# Shaping a nanobody against an anti-sigma factor antagonist

A serine at the start of a helix offers a hydrogen-bonding hydroxyl beside a broad patch of leucine, methionine and phenylalanine. This is the site that a nanobody is designed to recognize on the target, a bacterial anti-sigma factor antagonist.

Target sequence: MSNFSVHSRAAHSAHDVAVHVLDLEGELDAHTASDLEAAFEQCRAEDHHHIIVNGADLDYISSAGLGVFMAYVEDVREAGGDIKIANLKPKVYNVFDLLGFPMLFDIEDTEEEALARFEENAEDAPEPSDAPGENRIA

Starting nanobody: QWQLVESGGGLVQAGGSLRLSCTASGFTFSIAIMGWYRQTAGNEREWVAFILDSGITNYADSVKGRFTISRDNAKNTVYLQMNSLKPEDTAVYYCAAVPDDGDLETHWGQGTPVTVSS

Backbone model:
């Protein structure tokens, strides 16, 4: 039987944006998908709408696990938030990439990068220009 | 071993329709994640659509509303119905599978060419 756990924590926010991190560990499959569903439901119940899913210890994902992400992202976005993904191991990332997930979700190499994406969305909408990455500092 | 065989490609006028098929063998199709990609000469393969074993689908923005992916597990076959075709849809179309058997390795078909004339 696969082992899977979700650990919930708050992340540091530089701009008063509450970000909630879900640390995934183990194998996310049809037998364990309900644990991730429960974590997203708890976020909803506590009004945590800025969510980072940290995949640093995620070893496996099945179609059932991918379906959980698809099922919850619209609800979270309708509440004004997002589900962002960080630290995916290469084999897991390749499954996400095959399915076009980078077109659907912000997937970042590190949690710090994912956190920064929330700070851009929540506080600064820079004027339309070339903003492929870091803004200029005055 | 595993095999993916695409069919249904060809020449079609802009605005027309084609239905691509991909028949699979050598793995458990009913739990596999299936997708379609396309490639033009000199470019990387571009994701078009996926379908999970649960039936959940998604599409690249360039094909939404025009293309439909579906699967028939009894026939080990995934389909791509392509409507309102544009010359920009001209490409070799590839079927892809990730058998959900713990390996996560992507398997590719050999491709079926589609040409959309203006």
């Amino acid at each position: 039987m696969s082992n899977f756990s979700v650990h919930s924590r708050a992340a540091h926010s530089a701009h008063d944006v509450a970000v909630h991190v879900l640390d995934l560990e183990g194998e996310l499959d049809a037998h364990t998908a309900s644990d991730l569903e429960a974590a997203f439901e708890q976020c909803r119940a506590e009004d945590h709408h800025h969510i980072i899913v940290n995949g640093a210890d995620l070893d496996y994902i099945s179609s059932a696990g991918l379906g959980v992400f698809m099922a919850y992202v619209e609800d979270v976005r309708e509440a004004g938030g997002d589900i962002k993904i960080a630290n995916l191991k290469p084999k897991v990332y390749n499954v996400f990439d095959l399915l076009g997930f980078p077109m659907l979700f912000d997937i970042e190499d590190t949690e710090e990068e994912a956190l920064a994406r929330f700070e851009e969305n929540a506080e600064d909408a820079p004027e339309p220009s070339d903003a492929p990455g870091e803004n200029r500092i005055a | 071993q595993w095999q993916l065989v695409e069919s249904g490609g060809g020449l079609v006028q802009a605005g027309g329709s084609l239905r691509l098929s991909c028949t699979a063998s050598g793995f458990t199709f009913s739990i596999a994640i299936m997708g379609w990609y396309r490639q033009t000469a000199g470019n990387e393969r571009e994701w078009v659509a996926f379908i999970l074993d649960s039936g959940i689908t998604n599409y690249a923005d360039s094909v939404k509303g025009r293309f439909t992916i579906s699967r028939d597990n009894a026939k080990n076959t995934v389909y791509l119905q392509m409507n309102s075709l544009k010359p920009e849809d001209t490409a070799v179309y590839y079927c892809a599978a990730v058998p959900d058997d713990g390996d996560l390795e992507t398997h590719w078909g050999q491709g079926t060419p589609v040409t959309v004339s203006s």

Nothing here is measured: the structures are predicted, and each outcome is deduced from how the same model rates the interface. Residues are numbered sequentially along each chain, without an antibody numbering scheme.

At the start, the nanobody's CDR2 meets that serine, target S63, along with target M70. Its framework covers target L98 and L99, and CDR3 reaches target Y60. Each round applies a pair of swaps to the best design so far, called the reference.

## Round 1: L52R/G102D

Q: Binder L52 rests against target S63, and binder G102 grazes target Y60. What does L52R/G102D do?

A: Predicted affinity falls sharply, and the starting design remains the reference. The model finds no reliable placement for the variant, so its contacts are unknown. A long, charged arginine may fit poorly beside the hydrophobic patch.

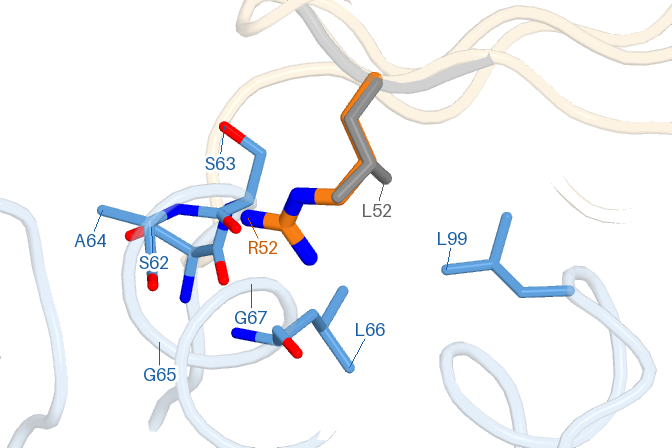
L52R laid onto the earlier design's pose near target S63, L66 and L99, with the old side chain gray, the new one orange and target residues blue. Here and below, any dashes link polar atoms that lie close in one sampled model; the text goes by what most predictions agree on, which may be fewer bonds.

## Round 2: D100G/G102E

Q: Binder D100 hydrogen-bonds to target Y60 and lies against S62, while binder G102 brushes that tyrosine. How does D100G/G102E fare?

A: The variant is predicted to bind more weakly and is dropped. Its pose is uncertain, but glycine has no side chain to accept the tyrosine's hydrogen bond, a plausible cost.

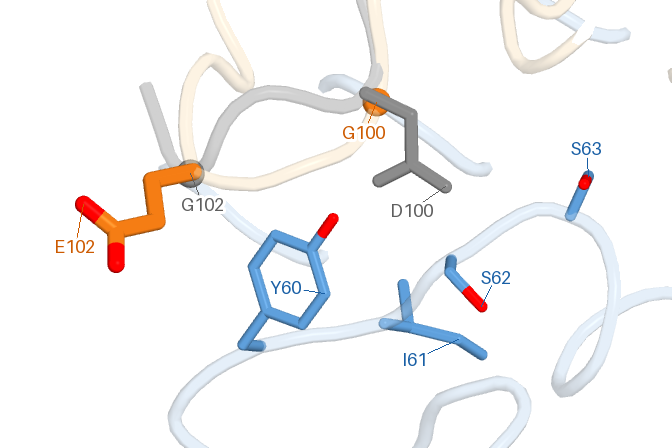
D100G/G102E beside target Y60, I61, S62 and S63.

## Round 3: F50Y/L104W

Q: Binder F50 sits among target M70, L99 and F101, and binder L104 meets target Y60, K91 and V95. What follows from F50Y/L104W?

A: The pair is computed to be unfavorable, so the reference stands. No dependable complex emerges. Tyrosine may push a hydroxyl into oily surroundings, or tryptophan may be too large for the leucine's place.

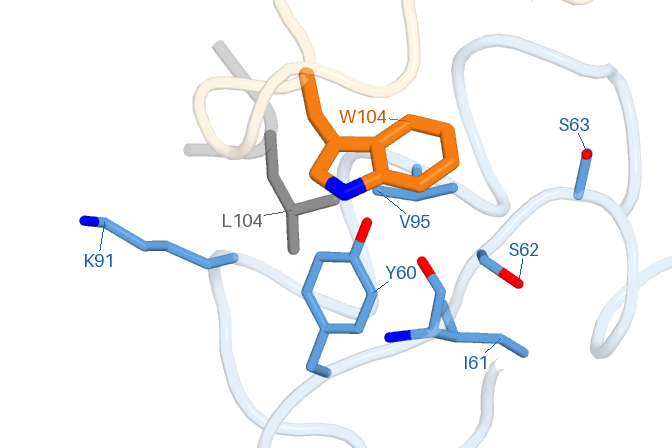
Binder L104W near target Y60, K91 and V95.

## Round 4: V98I/T106A

Q: Binder V98 and T106, both in CDR3, lean on target L98. What happens with V98I/T106A?

A: Predicted affinity rises, and this variant becomes the reference. Both new residues touch target L98 only lightly, and binder I98 also skims target V95. Elsewhere, binder D53 gains a backbone hydrogen bond to target S63. The lighter local contacts do not explain the gain, which may reflect a small shift in how the nanobody sits.

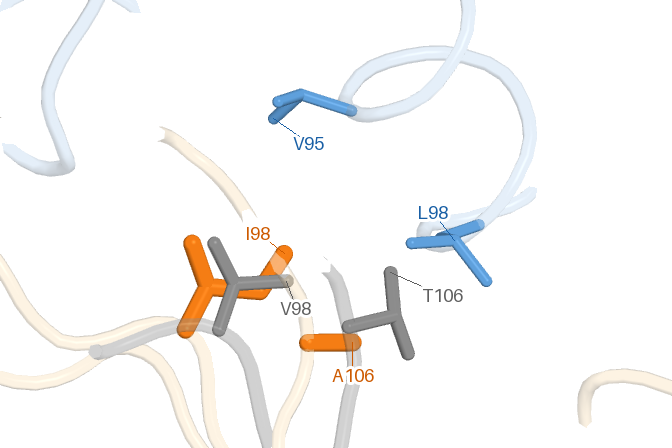
V98I/T106A with target V95 and L98.

## Round 5: F50R/D100T

Q: Binder F50 still contacts target M70, L99 and F101, and binder D100 bonds to target Y60. What is the effect of F50R/D100T?

A: By the model, the variant is far less likely to bind, and it is discarded. It cannot be positioned with confidence. Burying arginine among hydrophobic residues is probably costly, and threonine may not reproduce the aspartate's bond.

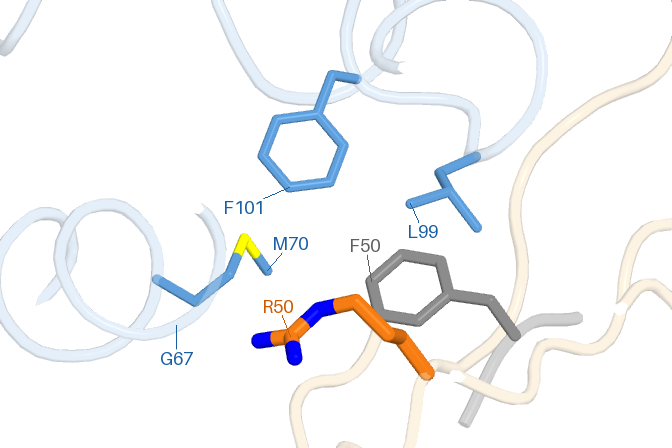
F50R amid target G67, M70, L99 and F101.

## Round 6: D53Q/D100Y

Q: Binder D53 hydrogen-bonds to target S63 through both backbone and side chain, while binder D100 bonds to target Y60. Where does D53Q/D100Y lead?

A: Binding is predicted to be much weaker, and neither swap is kept. Binder Q53 retains a bond to target S63 but loses the backbone one. Binder Y100 lies against target S62, with no bond to Y60. The loss of these polar links is a likely cause.

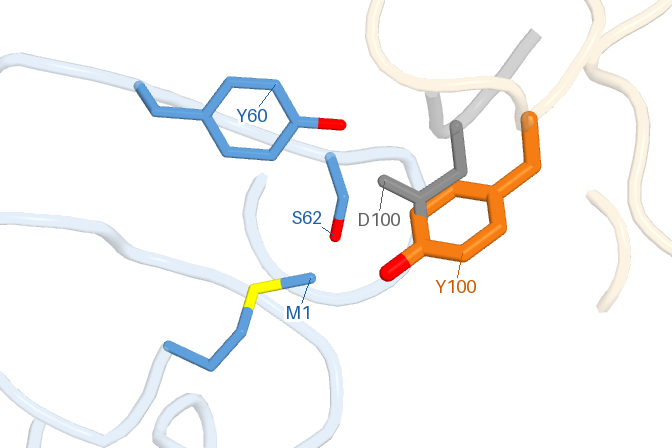
D100Y near target M1, Y60 and S62.

## Round 7: L52T/N58E

Q: In the reference, binder L52 contacts target L66, and binder N58 meets target M70 and L104. How does L52T/N58E compare?

A: Predicted affinity drops steeply, leaving the reference in place. Binder T52 only grazes target S63, and binder E58 keeps just target M70. Binder F50 and I56 both lose that methionine, and D53 loses its backbone bond, although I98 settles against target L98. The swaps appear to loosen CDR2 as a whole.

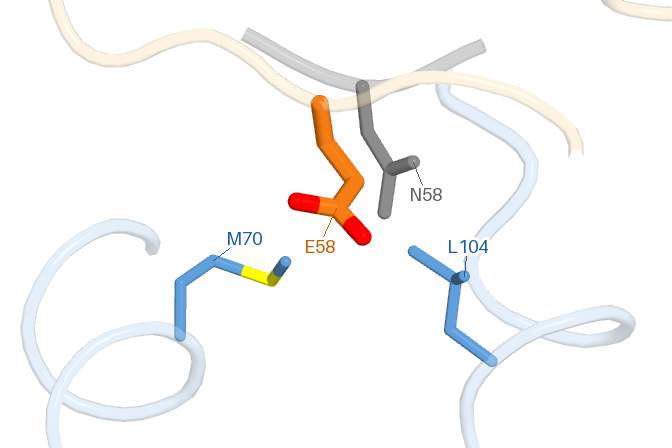
N58E with target M70 and L104.

## Round 8: I56T/P99R

Q: Binder I56 lies on target M70, and binder P99 just reaches target Y60. What comes of I56T/P99R?

A: The swaps are computed to be unfavorable and are set aside. Neither new residue holds a consistent contact. Binder L52 leaves target L66 and binder D53 loses its backbone bond, while binder I98 and D100 gain contact with target L98 and S62, respectively. Threonine may be too small and polar to cover the methionine.

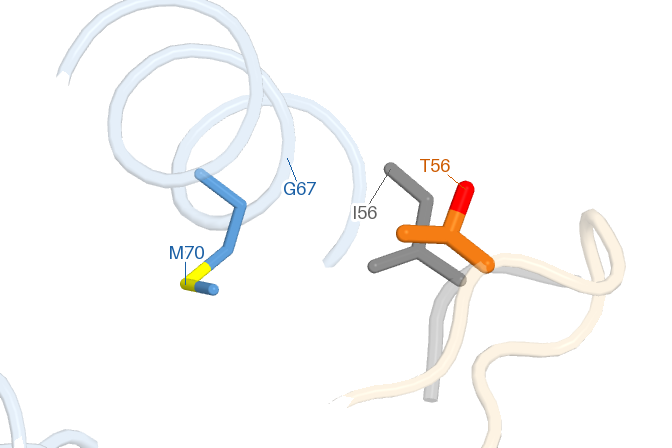
I56T near target G67 and M70.

## Round 9: F50Y/L52Q

Q: Binder F50 and L52 together cover target L66, M70, L99 and F101. What does F50Y/L52Q bring?

A: The variant is predicted to bind far more weakly, so the reference is unchanged. The model settles on no trustworthy arrangement. Both swaps add polar groups facing a hydrophobic surface, where they may shed water without finding new partners.

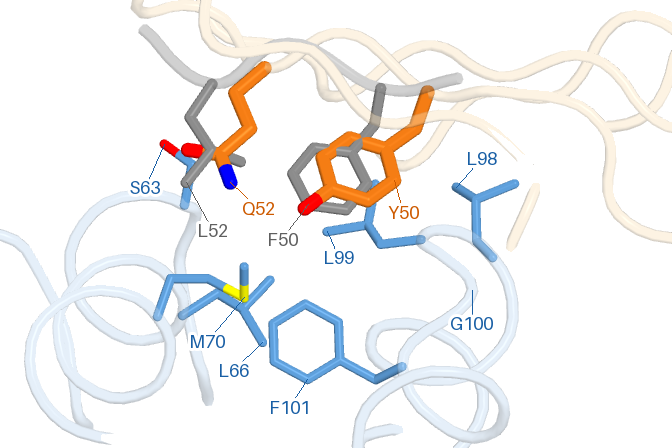
F50Y/L52Q with target S63, L66, M70, L99 and F101.

## Round 10: D53S/I98N

Q: Binder D53 bonds to target S63, and binder I98 lightly touches target V95 and L98. How does D53S/I98N turn out?

A: Predicted affinity falls, and the pair is not carried forward. Binder S53 preserves both kinds of bond to target S63, while binder N98 brushes only target V95. Binder F50 gains target L104, and binder A106 closes on target L98. These contacts offer no clear explanation, though asparagine may suit its hydrophobic neighbors poorly.

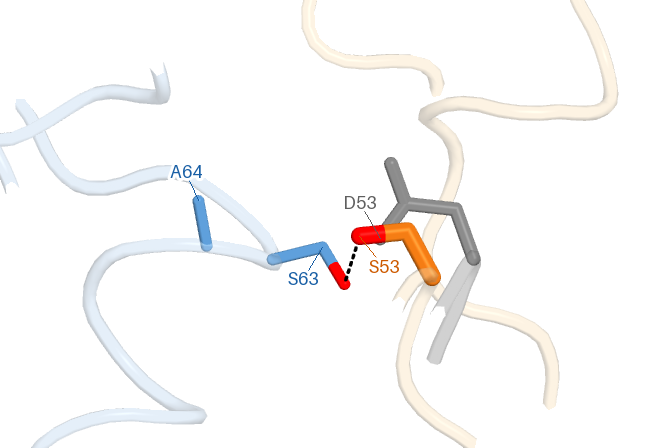
D53S beside target S63 and A64.

## Round 11: L52H/I98F

Q: Binder L52 rests on target L66, and binder I98 skims target V95 and L98. What about L52H/I98F?

A: This design is less likely to bind, by the model, and the reference holds. Binder H52 bonds to the backbone and side chain of target S63 and meets G67. Binder F98 contacts target S62, L66 and V95. Binder I31 gains a backbone bond to target S63, and binder D100 meets target S62. However, binder D53 loses its backbone bond and N58 loses target M70. The rings may win their contacts by displacing a better arrangement.

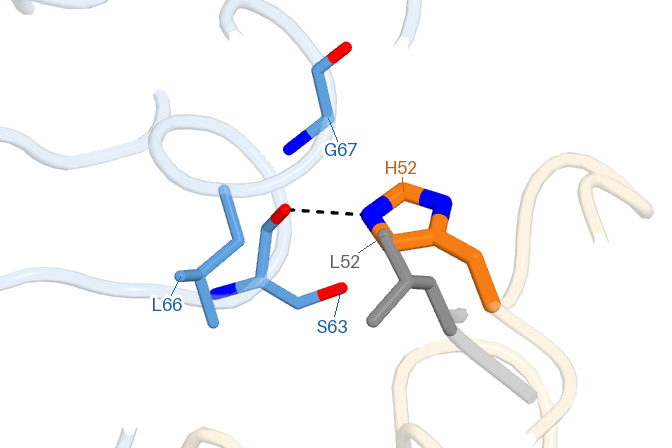
L52H with target S63, L66 and G67.

## Round 12: D103T/E105R

Q: In CDR3, binder D103 grazes target Y60 and K91, while binder E105 has no lasting target contact. What does D103T/E105R change?

A: The variant is predicted to bind much more tightly and becomes the reference. Binder T103 makes the same glancing contacts, and R105 has no regular partner. Elsewhere, binder D53 and I98 sit more snugly against target S63 and L98, respectively. Such modest changes hardly explain the size of the gain. Removing two negative charges and adding a positive one may alter the loop's preferred shape or its longer-range electrostatics.

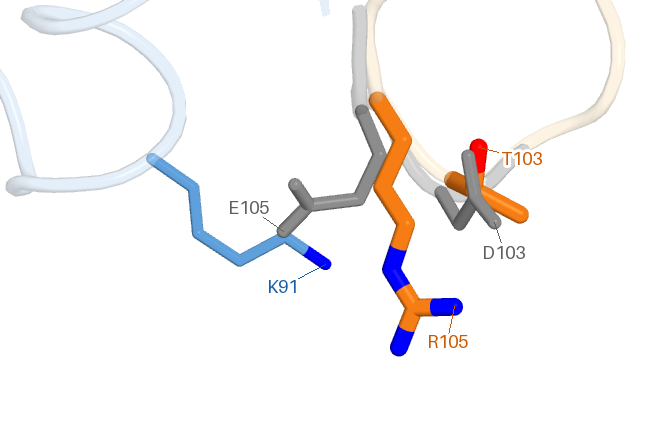
D103T/E105R near target K91.

## Round 13: L52F/G102S

Q: Binder L52 contacts target L66, and the backbone of binder G102 now hydrogen-bonds to target Y60. What results from L52F/G102S?

A: The pair is computed to be strongly unfavorable and is dropped. The pose is too uncertain to read. Phenylalanine is hydrophobic but may be too bulky here, and serine may hinder a turn that glycine allows.

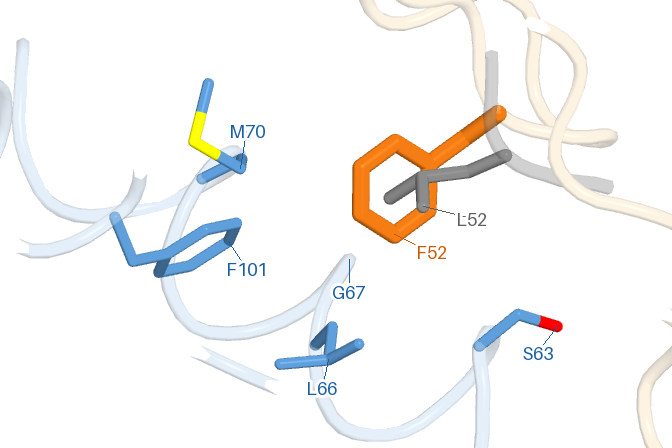
L52F among target S63, L66, G67, M70 and F101.

## Round 14: I31L/L104N

Q: Binder I31, in CDR1, brushes target S63, and binder L104 lies against target Y60, K91, V92 and V95. How does I31L/L104N do?

A: Predicted affinity rises, making this the new reference. Binder L31 still only skims the serine. Binder N104 keeps target Y60, K91 and V95, gives up V92, and hydrogen-bonds to the backbone of target I61. The backbone bond from binder G102 moves from target Y60 to K91. Asparagine plausibly helps by adding a polar anchor in a leucine-like shape, though neither swap is tested alone.

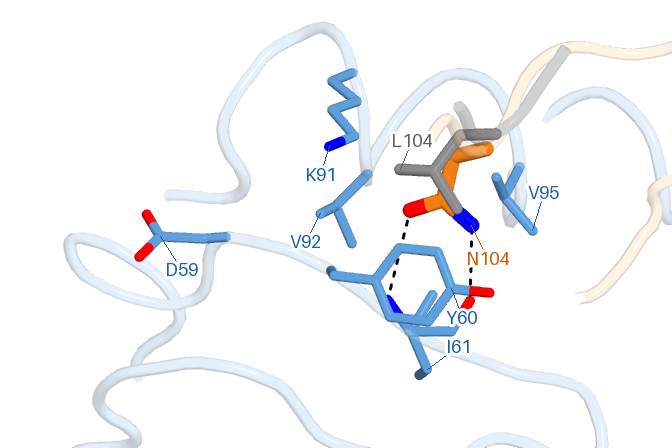
Binder L104N with target Y60, I61, K91, V92 and V95.

## Round 15: D100V/N104I

Q: Binder D100 bonds to target Y60, and binder N104 bonds to the target I61 backbone amid Y60, K91 and V95. What happens with D100V/N104I?

A: By the model, binding becomes far less likely, and the reference stays. No convincing pose is found. Neither new side chain can form hydrogen bonds, which probably leaves CDR3 poorly anchored.

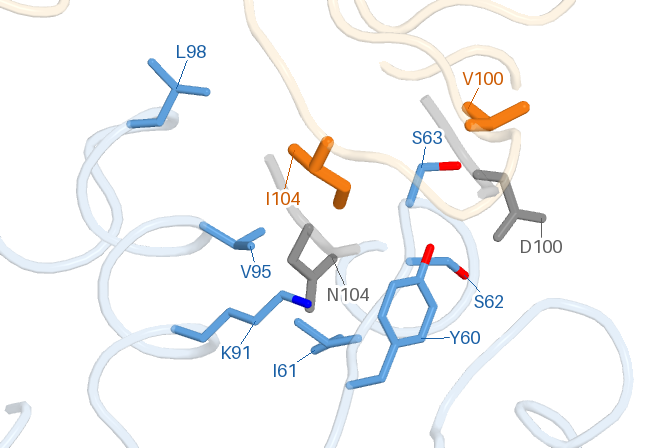
D100V/N104I near target Y60, I61, K91 and V95.

## What this target wants from a binder

The best design overall is the reference from round 14, carrying I31L/V98I/D103T/L104N/E105R/T106A. It is predicted to bind much more tightly than the start, and its interface is modelled with confidence.

Final nanobody: QWQLVESGGGLVQAGGSLRLSCTASGFTFSLAIMGWYRQTAGNEREWVAFILDSGITNYADSVKGRFTISRDNAKNTVYLQMNSLKPEDTAVYYCAAIPDDGTNRAHWGQGTPVTVSS

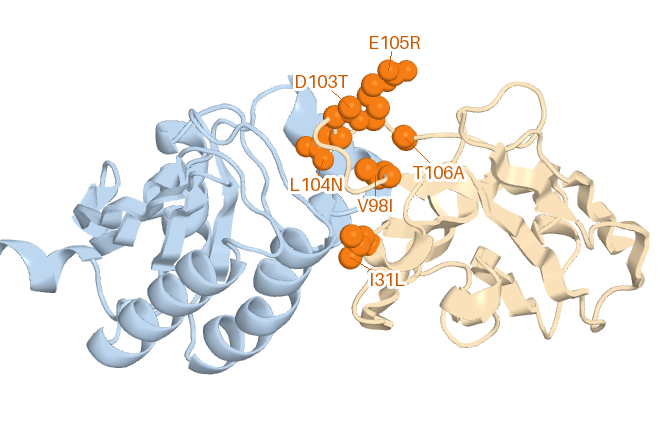
The whole final complex, with the target pale blue, the binder pale orange and side chains that differ from the start as orange spheres.

The predictions favor a hydrophobic center. Binder F50 covers target M70, L99 and F101, flanked by binder L52 on target L66 and binder I56 on target M70. Binder I98 and the framework aromatics Y37, W47 and W108 cover the stretch around target L98 and L99, though those aromatics are never varied.

Around this center, they favor compact hydrogen-bonding residues: binder D53 for target S63, binder D100 for target Y60, and binder N104 for the target I61 backbone. In CDR3 they also favor keeping G102, and prefer T103 with R105 to the original acidic pair.

Because swaps always come in pairs, lessons about single positions remain inferences. With that limit, the predictions argue against polar or charged replacements at binder positions 50, 52, 56 and 98, against bulky rings at 52, 98 and 104, and against giving up the aspartate at 100.